The target is a bacterial N-acetyltransferase of the GNAT family, enzymes that transfer acetyl groups from acetyl-CoA to their substrates.

Target sequence: MTSGNSVEIRPAMPEDIVAIKQLADSHKHELGFLRRPALLEAIERHELLVAENGIGIVGFVEYRHRRDQQTTLYNVVVYPQHRKHGIGRQLVTNLEQEARKRGKSWVLLKCPEDLESNAFYEHIGYKKVTVERGKTRRLNIWRKDLVP

Starting minibinder: MLSLEQRIKYLELDLKELEEYKKEIKSWDPKDIKKEEIESHLKDVEFFIKEYKRLLKKYKKEKQ

Predicted complex (target, then binder):
């Protein structure tokens, strides 16, 4: 039991797709339906990180380095039974490190205003910079600068 | 790269998931979730079901 509390953050590999898709599908309320081909493309581009413990993958973060100075965070998810252990923060912190290595200046994300994830982003140091209209809901736009 | 057989297998799994999600969306209470959000989710799911059925039929023909 106690040996399973530590996680490692690593790049996803193609063989992780079944576990990643399963985790995504268990969170469709928050994420919508994430397409398997899109997840595979993110893996191929090395733009998907997983959190893995002794049992398996317990979380992931999907992102994209843009052509400008922006990295966009698309999805971060952790199984409910593994929350409260800082795994989401670790995933996003590792994404921020990857963005710095790539020479990016900020991370930006959009989050529907009614999701509890907004409190998470604020807690880990993101600032809400504006609100825009999404497809069916307003979206909070969160940003974290990577350069002092 | 996925083989043709793996593509078929994943399409079948993803179609099953989409059909289950469609049923779930139809069970949502409009008092808890905005009607336009329910309709948007349903529209997206029905589009993906149609597209995935088309691809599955295509790939099964290519296999035999």
């Amino acid at each position: 039991m106690t040996s399973g509390n530590s996680v490692e953050i690593r790049p996803a590999m193609p063989e992780d797709i079944v576990a990643i898709k399963q985790l995504a599908d268990s969170h469709k309320h928050e994420l919508g339906f994430l397409r398997r081909p899109a997840l595979l493309e993110a893996i191929e581009r090395h733009e998907l990180l997983v959190a893995e413990n002794g049992i398996g993958i317990v979380g992931f973060v999907e992102y994209r380095h843009r052509r400008d100075q922006q990295t966009t965070l698309y999805n971060v998810v952790v199984y409910p039974q593994h929350r409260k252990h800082g795994i989401g923060r670790q995933l996003v912190t590792n994404l921020e490190q990857e963005a710095r290595k790539r020479g990016k200046s900020w991370v930006l994300l959009k989050c529907p205003e009614d999701l509890e994830s907004n409190a998470f982003y604020e807690h880990i140091g993101y600032k809400k910079v504006t609100v825009e209209r999404g497809k069916t809901r307003r979206l909070n736009i969160w940003r974290k600068d990577l350069v002092p | 790269m996925l083989s043709l057989e793996q593509r078929i297998k994943y399409l079948e799994l993803d179609l099953k998931e989409l059909e289950e999600y469609k049923k779930e969306i139809k069970s949502w209470d409009p008092k808890d979730i905005k009607k336009e959000e329910i309709e948007s989710h349903l529209k997206d799911v029905e589009f993906f079901i149609k597209e995935y059925k088309r691809l599955l039929k295509k790939y099964k023909k290519e296999k035999q």

The site combines helical target residues (I17, K21, D25, K28, H29, R36, P37, L40) with loop residues (F33, R35, K135, T136, R137), and the binder faces it with two helices. Every structure and every effect on binding described here is predicted by computation, not measured. Each step mutates the template, the best design up to that point, and is compared with it.

Problem: What happens when D14L, E17D, L18I and Y21K are made together in the binder's first helix?

Solution: The predicted effect is strongly negative, and the variant cannot be placed reliably on the target. In the template, D14 and E17 form salt bridges with target R36 and K28, L18 rests on target F33, and Y21 hydrogen-bonds to the backbone of K28. All change at once, so no single mutation can be blamed.

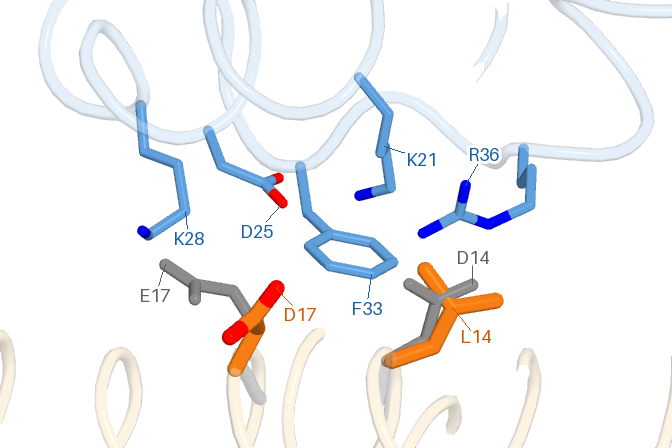
D14L and E17D on the template's pose near target D25, K28, F33 and R36, with old side chains gray, new ones orange and target residues blue. Throughout, dashed lines are the polar contacts of just the one model drawn; the text follows the consensus of the predictions, so the two can differ.

Problem: How does F48D, in the second helix, affect the design?

Solution: Predicted affinity decreases. The phenylalanine lies against target R35, and the aspartate forms a salt bridge with it instead. The charge pair apparently does not make up for the ring's broad surface.

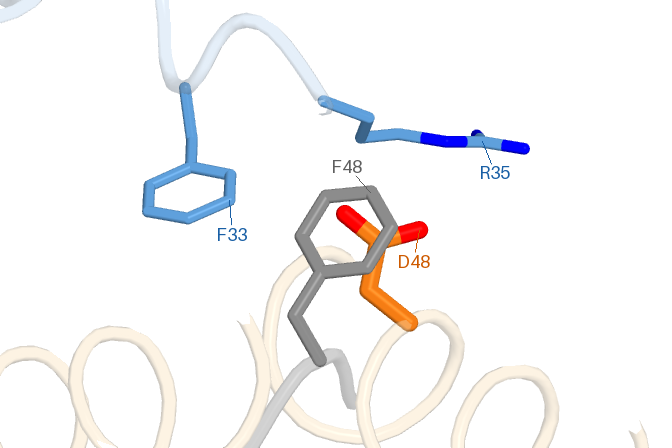
F48D beside target F33 and R35.

Problem: And F48N?

Solution: The predicted loss is large. Asparagine keeps no stable contact with the target. It offers R35 neither a ring nor a negative charge, which may be why it fares worse than aspartate.

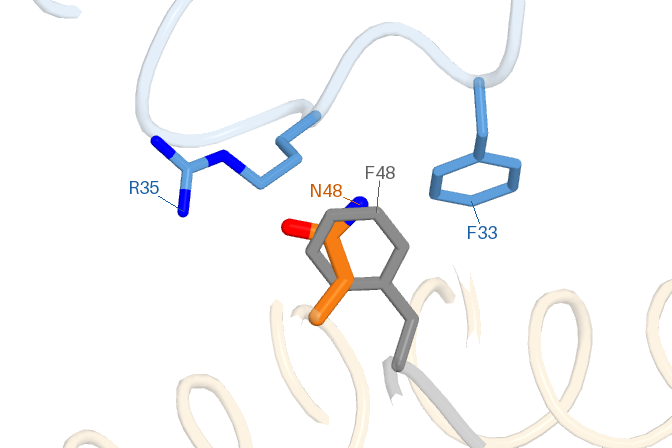
F48N with target F33 and R35.

Problem: What does D14N do in the first helix?

Solution: The modelled interface deteriorates sharply, leaving no dependable pose. Asparagine is close to aspartate in size but neutral, so the salt bridge with target R36 probably matters greatly. Removing an acid near target D25 evidently does not compensate.

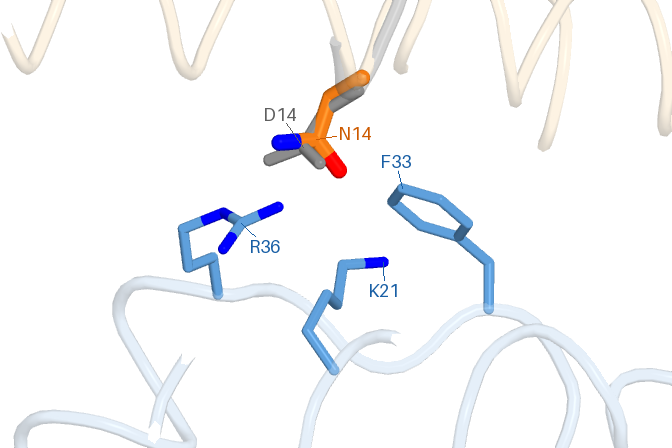
D14N on the template's pose, near target K21, F33 and R36.

Problem: What follows from Y21K, E24P, K34P and Y52E together?

Solution: Predicted affinity is essentially unchanged, and the template stays. Binder residue 21 leaves target K28 for F33, while residue 52 leaves F33 to lie against P37 and form a salt bridge with R35. Neither proline holds a contact. Elsewhere, binder L2, R7 and L11 reach target P14, E44 and P37, respectively, so gains and losses may cancel.

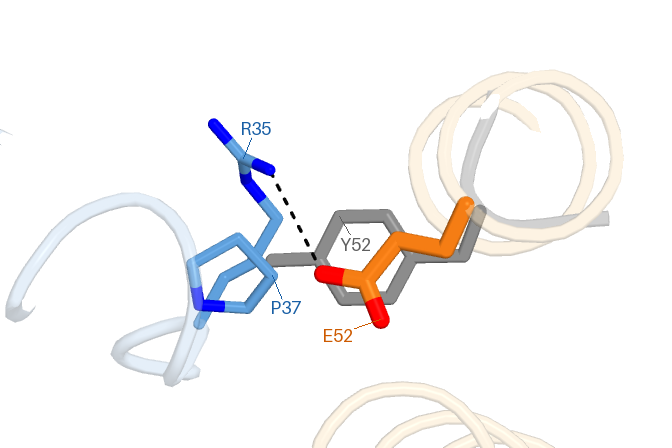
Y52E near target R35 and P37, with the old binder laid onto the new pose.

Problem: How does the combination D14H, L18W, E24R and S40A fare?

Solution: The predicted effect is heavily negative, with no trustworthy placement. Binder E24 and S40 contribute little contact, but D14 pairs with target R36 and L18 meets F33. Losing the acid and enlarging the leucine are plausible causes, though this step cannot separate them.

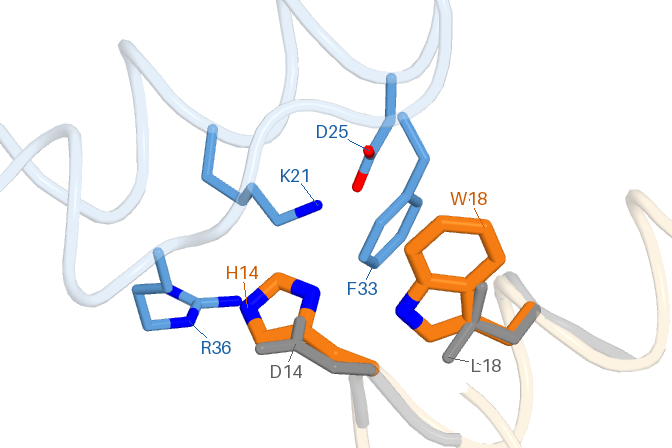
D14H and L18W on the template's pose, near target D25, F33 and R36.

Problem: What is the effect of E17L, in the first helix?

Solution: This mutation brings a predicted loss. The glutamate lies against target D25 and F33 and forms a salt bridge with K28, whereas leucine only grazes D25 and F33. Those contacts seem to be worth more than relief from the neighbouring negative charge of D25.

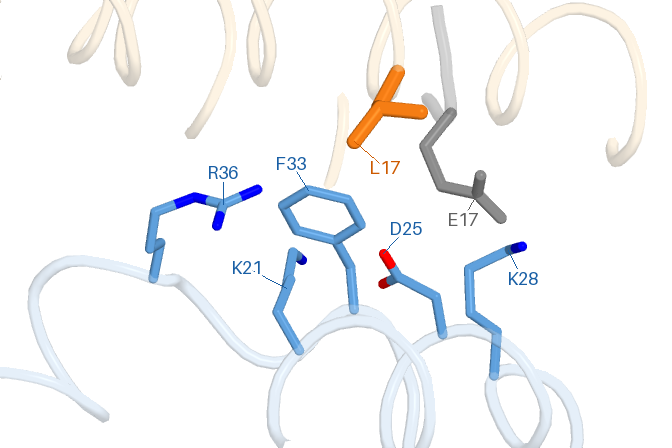
E17L among target D25, K28, F33 and R36.

Problem: What about E17K, Y21H, S40H and D44W as a set?

Solution: Predicted affinity decreases steeply, and the model finds no reliable arrangement. The set removes the acids that pair with target K28 and K135, along with the tyrosine against K28. Lysine at 17 might suit target D25, but it could also be repelled by the surrounding basic residues.

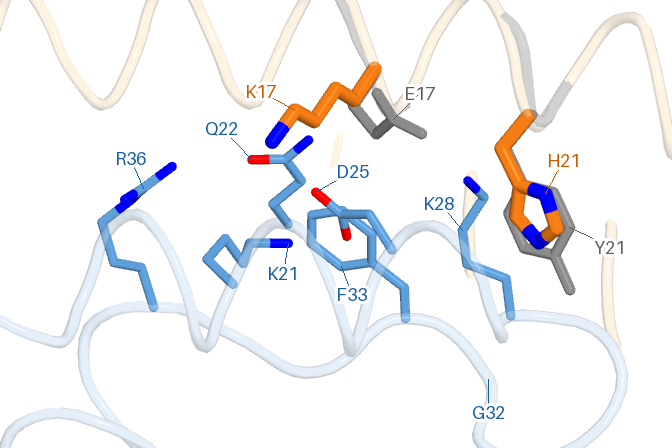
E17K and Y21H on the template's pose, near target D25, K28 and F33.

Problem: How does the first helix respond to L18Y?

Solution: The modelled interface deteriorates severely, and the binder's position becomes uncertain. Leucine makes a nonpolar contact with target F33. Tyrosine is longer, more rigid and tipped with a hydroxyl, so it may not fit the same space.

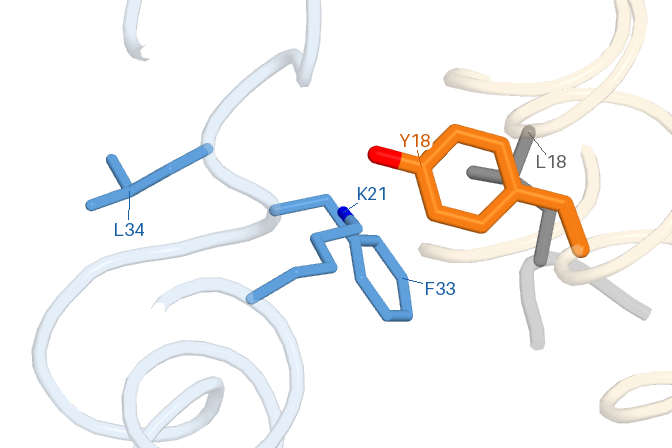
L18Y beside target K21, F33 and L34.

Problem: What results from Y10V, E17L, L18K and Y52M?

Solution: A large predicted loss results, without a credible pose. In the template, Y10 lies against target V18 and R36, and the other mutated residues all touch F33. E17L is unfavorable alone, and a charge at 18 may add to the damage, but the individual shares are unknown.

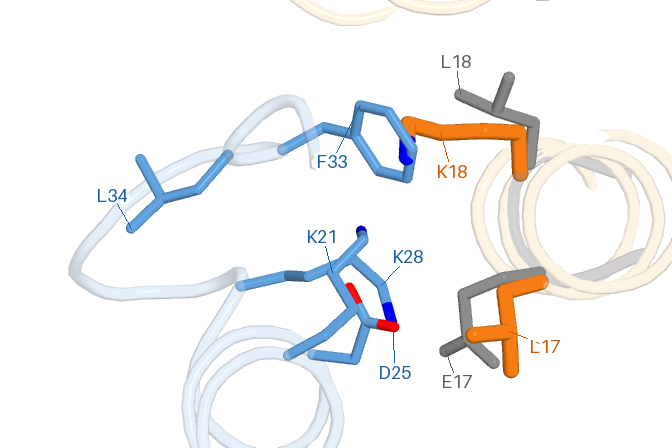
E17L and L18K on the template's pose, near target D25, K28 and F33.

Problem: What does Y10S do by itself?

Solution: Predicted affinity decreases markedly. Tyrosine covers target V18 and R36, while serine only brushes R36 and L40. This part of the first helix seems to need a side chain large enough to reach the target.

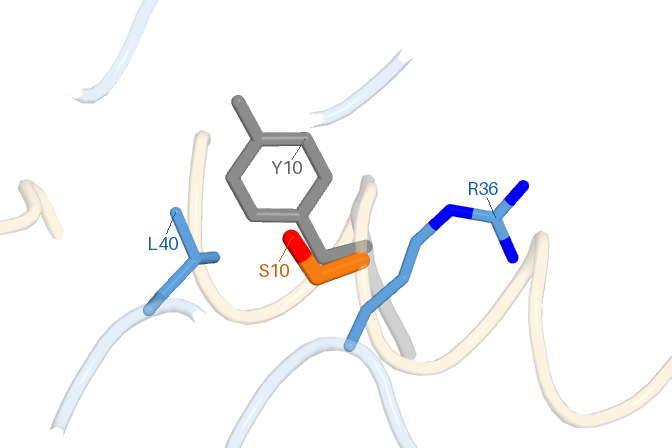
Y10S near target R36 and L40, with the old binder laid onto the new pose.

Problem: How does F48Q compare with the template?

Solution: Its predicted effect is strongly negative. Glutamine gives up the contact with target R35 and just skims F33. Binder L2, Y10 and L11 now meet target P37, but the salt bridges from binder E37 to R137 and from D44 to K135 disappear. The ring may therefore help seat the whole second helix.

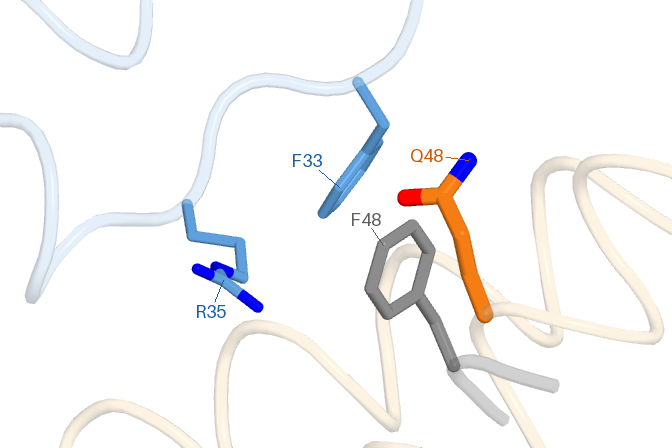
F48Q near target F33 and R35.

Problem: What happens with R7F, Y21W, I33V and E51D?

Solution: The modelled interface improves, and this variant becomes the template. R7 has no lasting contact, whereas F7 rests on target P37. W21 loses the tyrosine's backbone hydrogen bond but spreads across target K28, H29 and F33. V33 and D51 stay out of contact, and binder E36 gains a contact with target T136. The new rings are likely contributors, although no mutation here is tested alone.

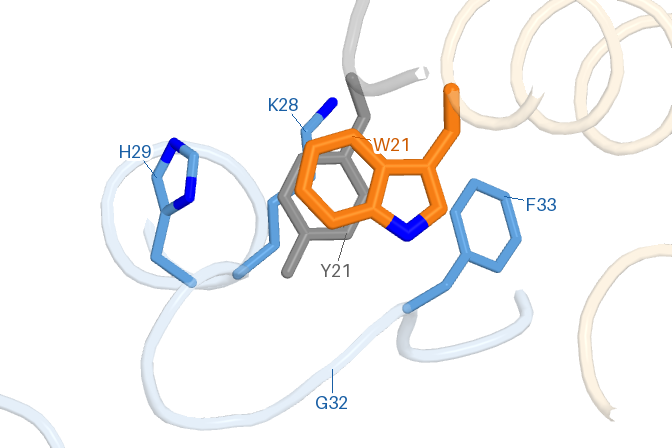
Y21W against target K28, H29 and F33.

Problem: What is the effect of W21Q on this template?

Solution: The predicted loss is substantial. Glutamine touches target K28 and F33 only lightly and no longer reaches H29. A new salt bridge from binder E24 to K28 does not compensate, suggesting that tryptophan's broad face matters in this template.

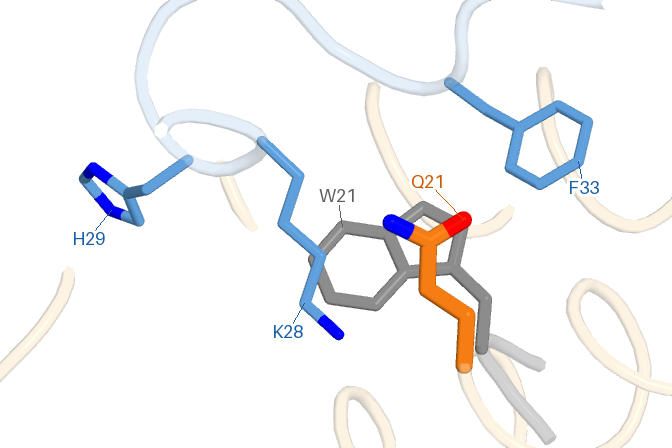
W21Q beside target K28, H29 and F33.

Problem: How do L13V, D14G, F48Y and Y52F fare together?

Solution: Predicted affinity decreases drastically, and no pose is dependable. Binder L13 leans on target R36, and F48 and Y52 on R35. D14 touches F33 and R35 and holds R36 through both a salt bridge and a backbone hydrogen bond. Given the D14N result, glycine is the leading suspect, though the others may contribute.

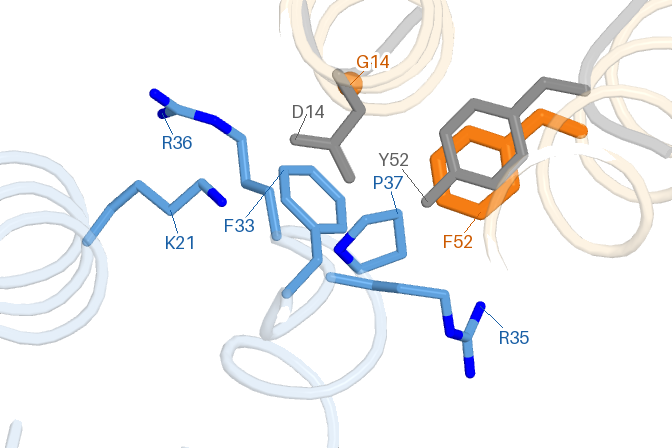
D14G and Y52F near target F33, R35, R36 and P37.

Problem: What does Y52T do in the second helix?

Solution: It gives a predicted gain and is carried forward into the template. Tyrosine lies against target R35, while threonine hydrogen-bonds to it. Binder D51 now meets R35, F48 reaches F33 and L11 reaches P37, although the contacts of D14 with R35 and E36 with T136 are lost. The smaller side chain may let its neighbours settle closer.

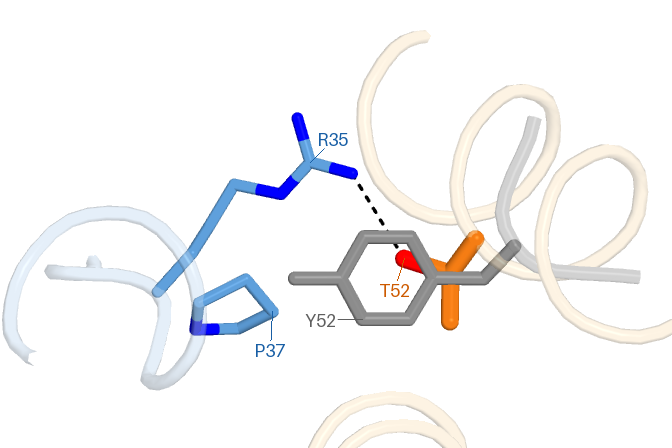
Y52T beside target R35 and P37.

Problem: What does E46I do in the same helix?

Solution: The predicted effect is neutral, and the mutation is not kept. Neither glutamate nor isoleucine has a lasting contact with the target here, which probably explains the indifference.

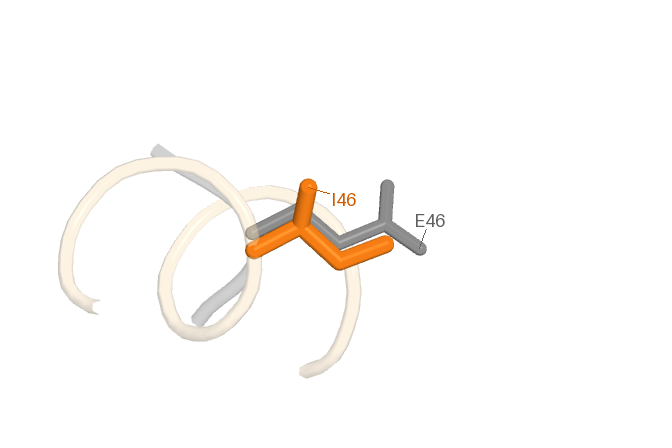
E46I, with no target residue close enough to be drawn.

The best design overall is the template produced by Y52T, which also carries R7F, Y21W, I33V and E51D. It is predicted to bind far better than the starting design, with a confidently modelled interface.

Final sequence: MLSLEQFIKYLELDLKELEEWKKEIKSWDPKDVKKEEIESHLKDVEFFIKDTKRLLKKYKKEKQ

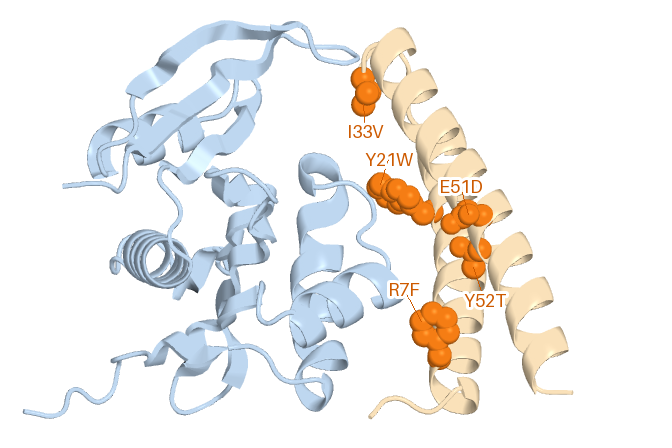
The final complex, with the target pale blue, the binder pale orange and side chains that differ from the start as orange spheres.

The predictions favor a binder that covers target F33 and its neighbours with nonpolar surface and meets the basic residues with well-placed acids. On the first helix, that means aspartate at 14 and glutamate at 17, both paired with target R36 in the final model. It also means a large ring at 10 against target I17, R36 and L40, leucine at 18 against F33, and tryptophan at 21 across K28, H29 and F33. Phenylalanine at 7 adds contact with P37, though its own contribution is untested.

On the second helix, the predictions favor phenylalanine at 48 against target F33 and R35, and a small hydrogen-bonding threonine at 52 for R35. Binder D51 and D44 form salt bridges with R35 and K135, but neither is tested alone. The changes to avoid are removing the charge at 14 or 17, enlarging 18 to tyrosine, and trading the rings at 10, 21 or 48 for smaller polar side chains, even when a new salt bridge appears in return.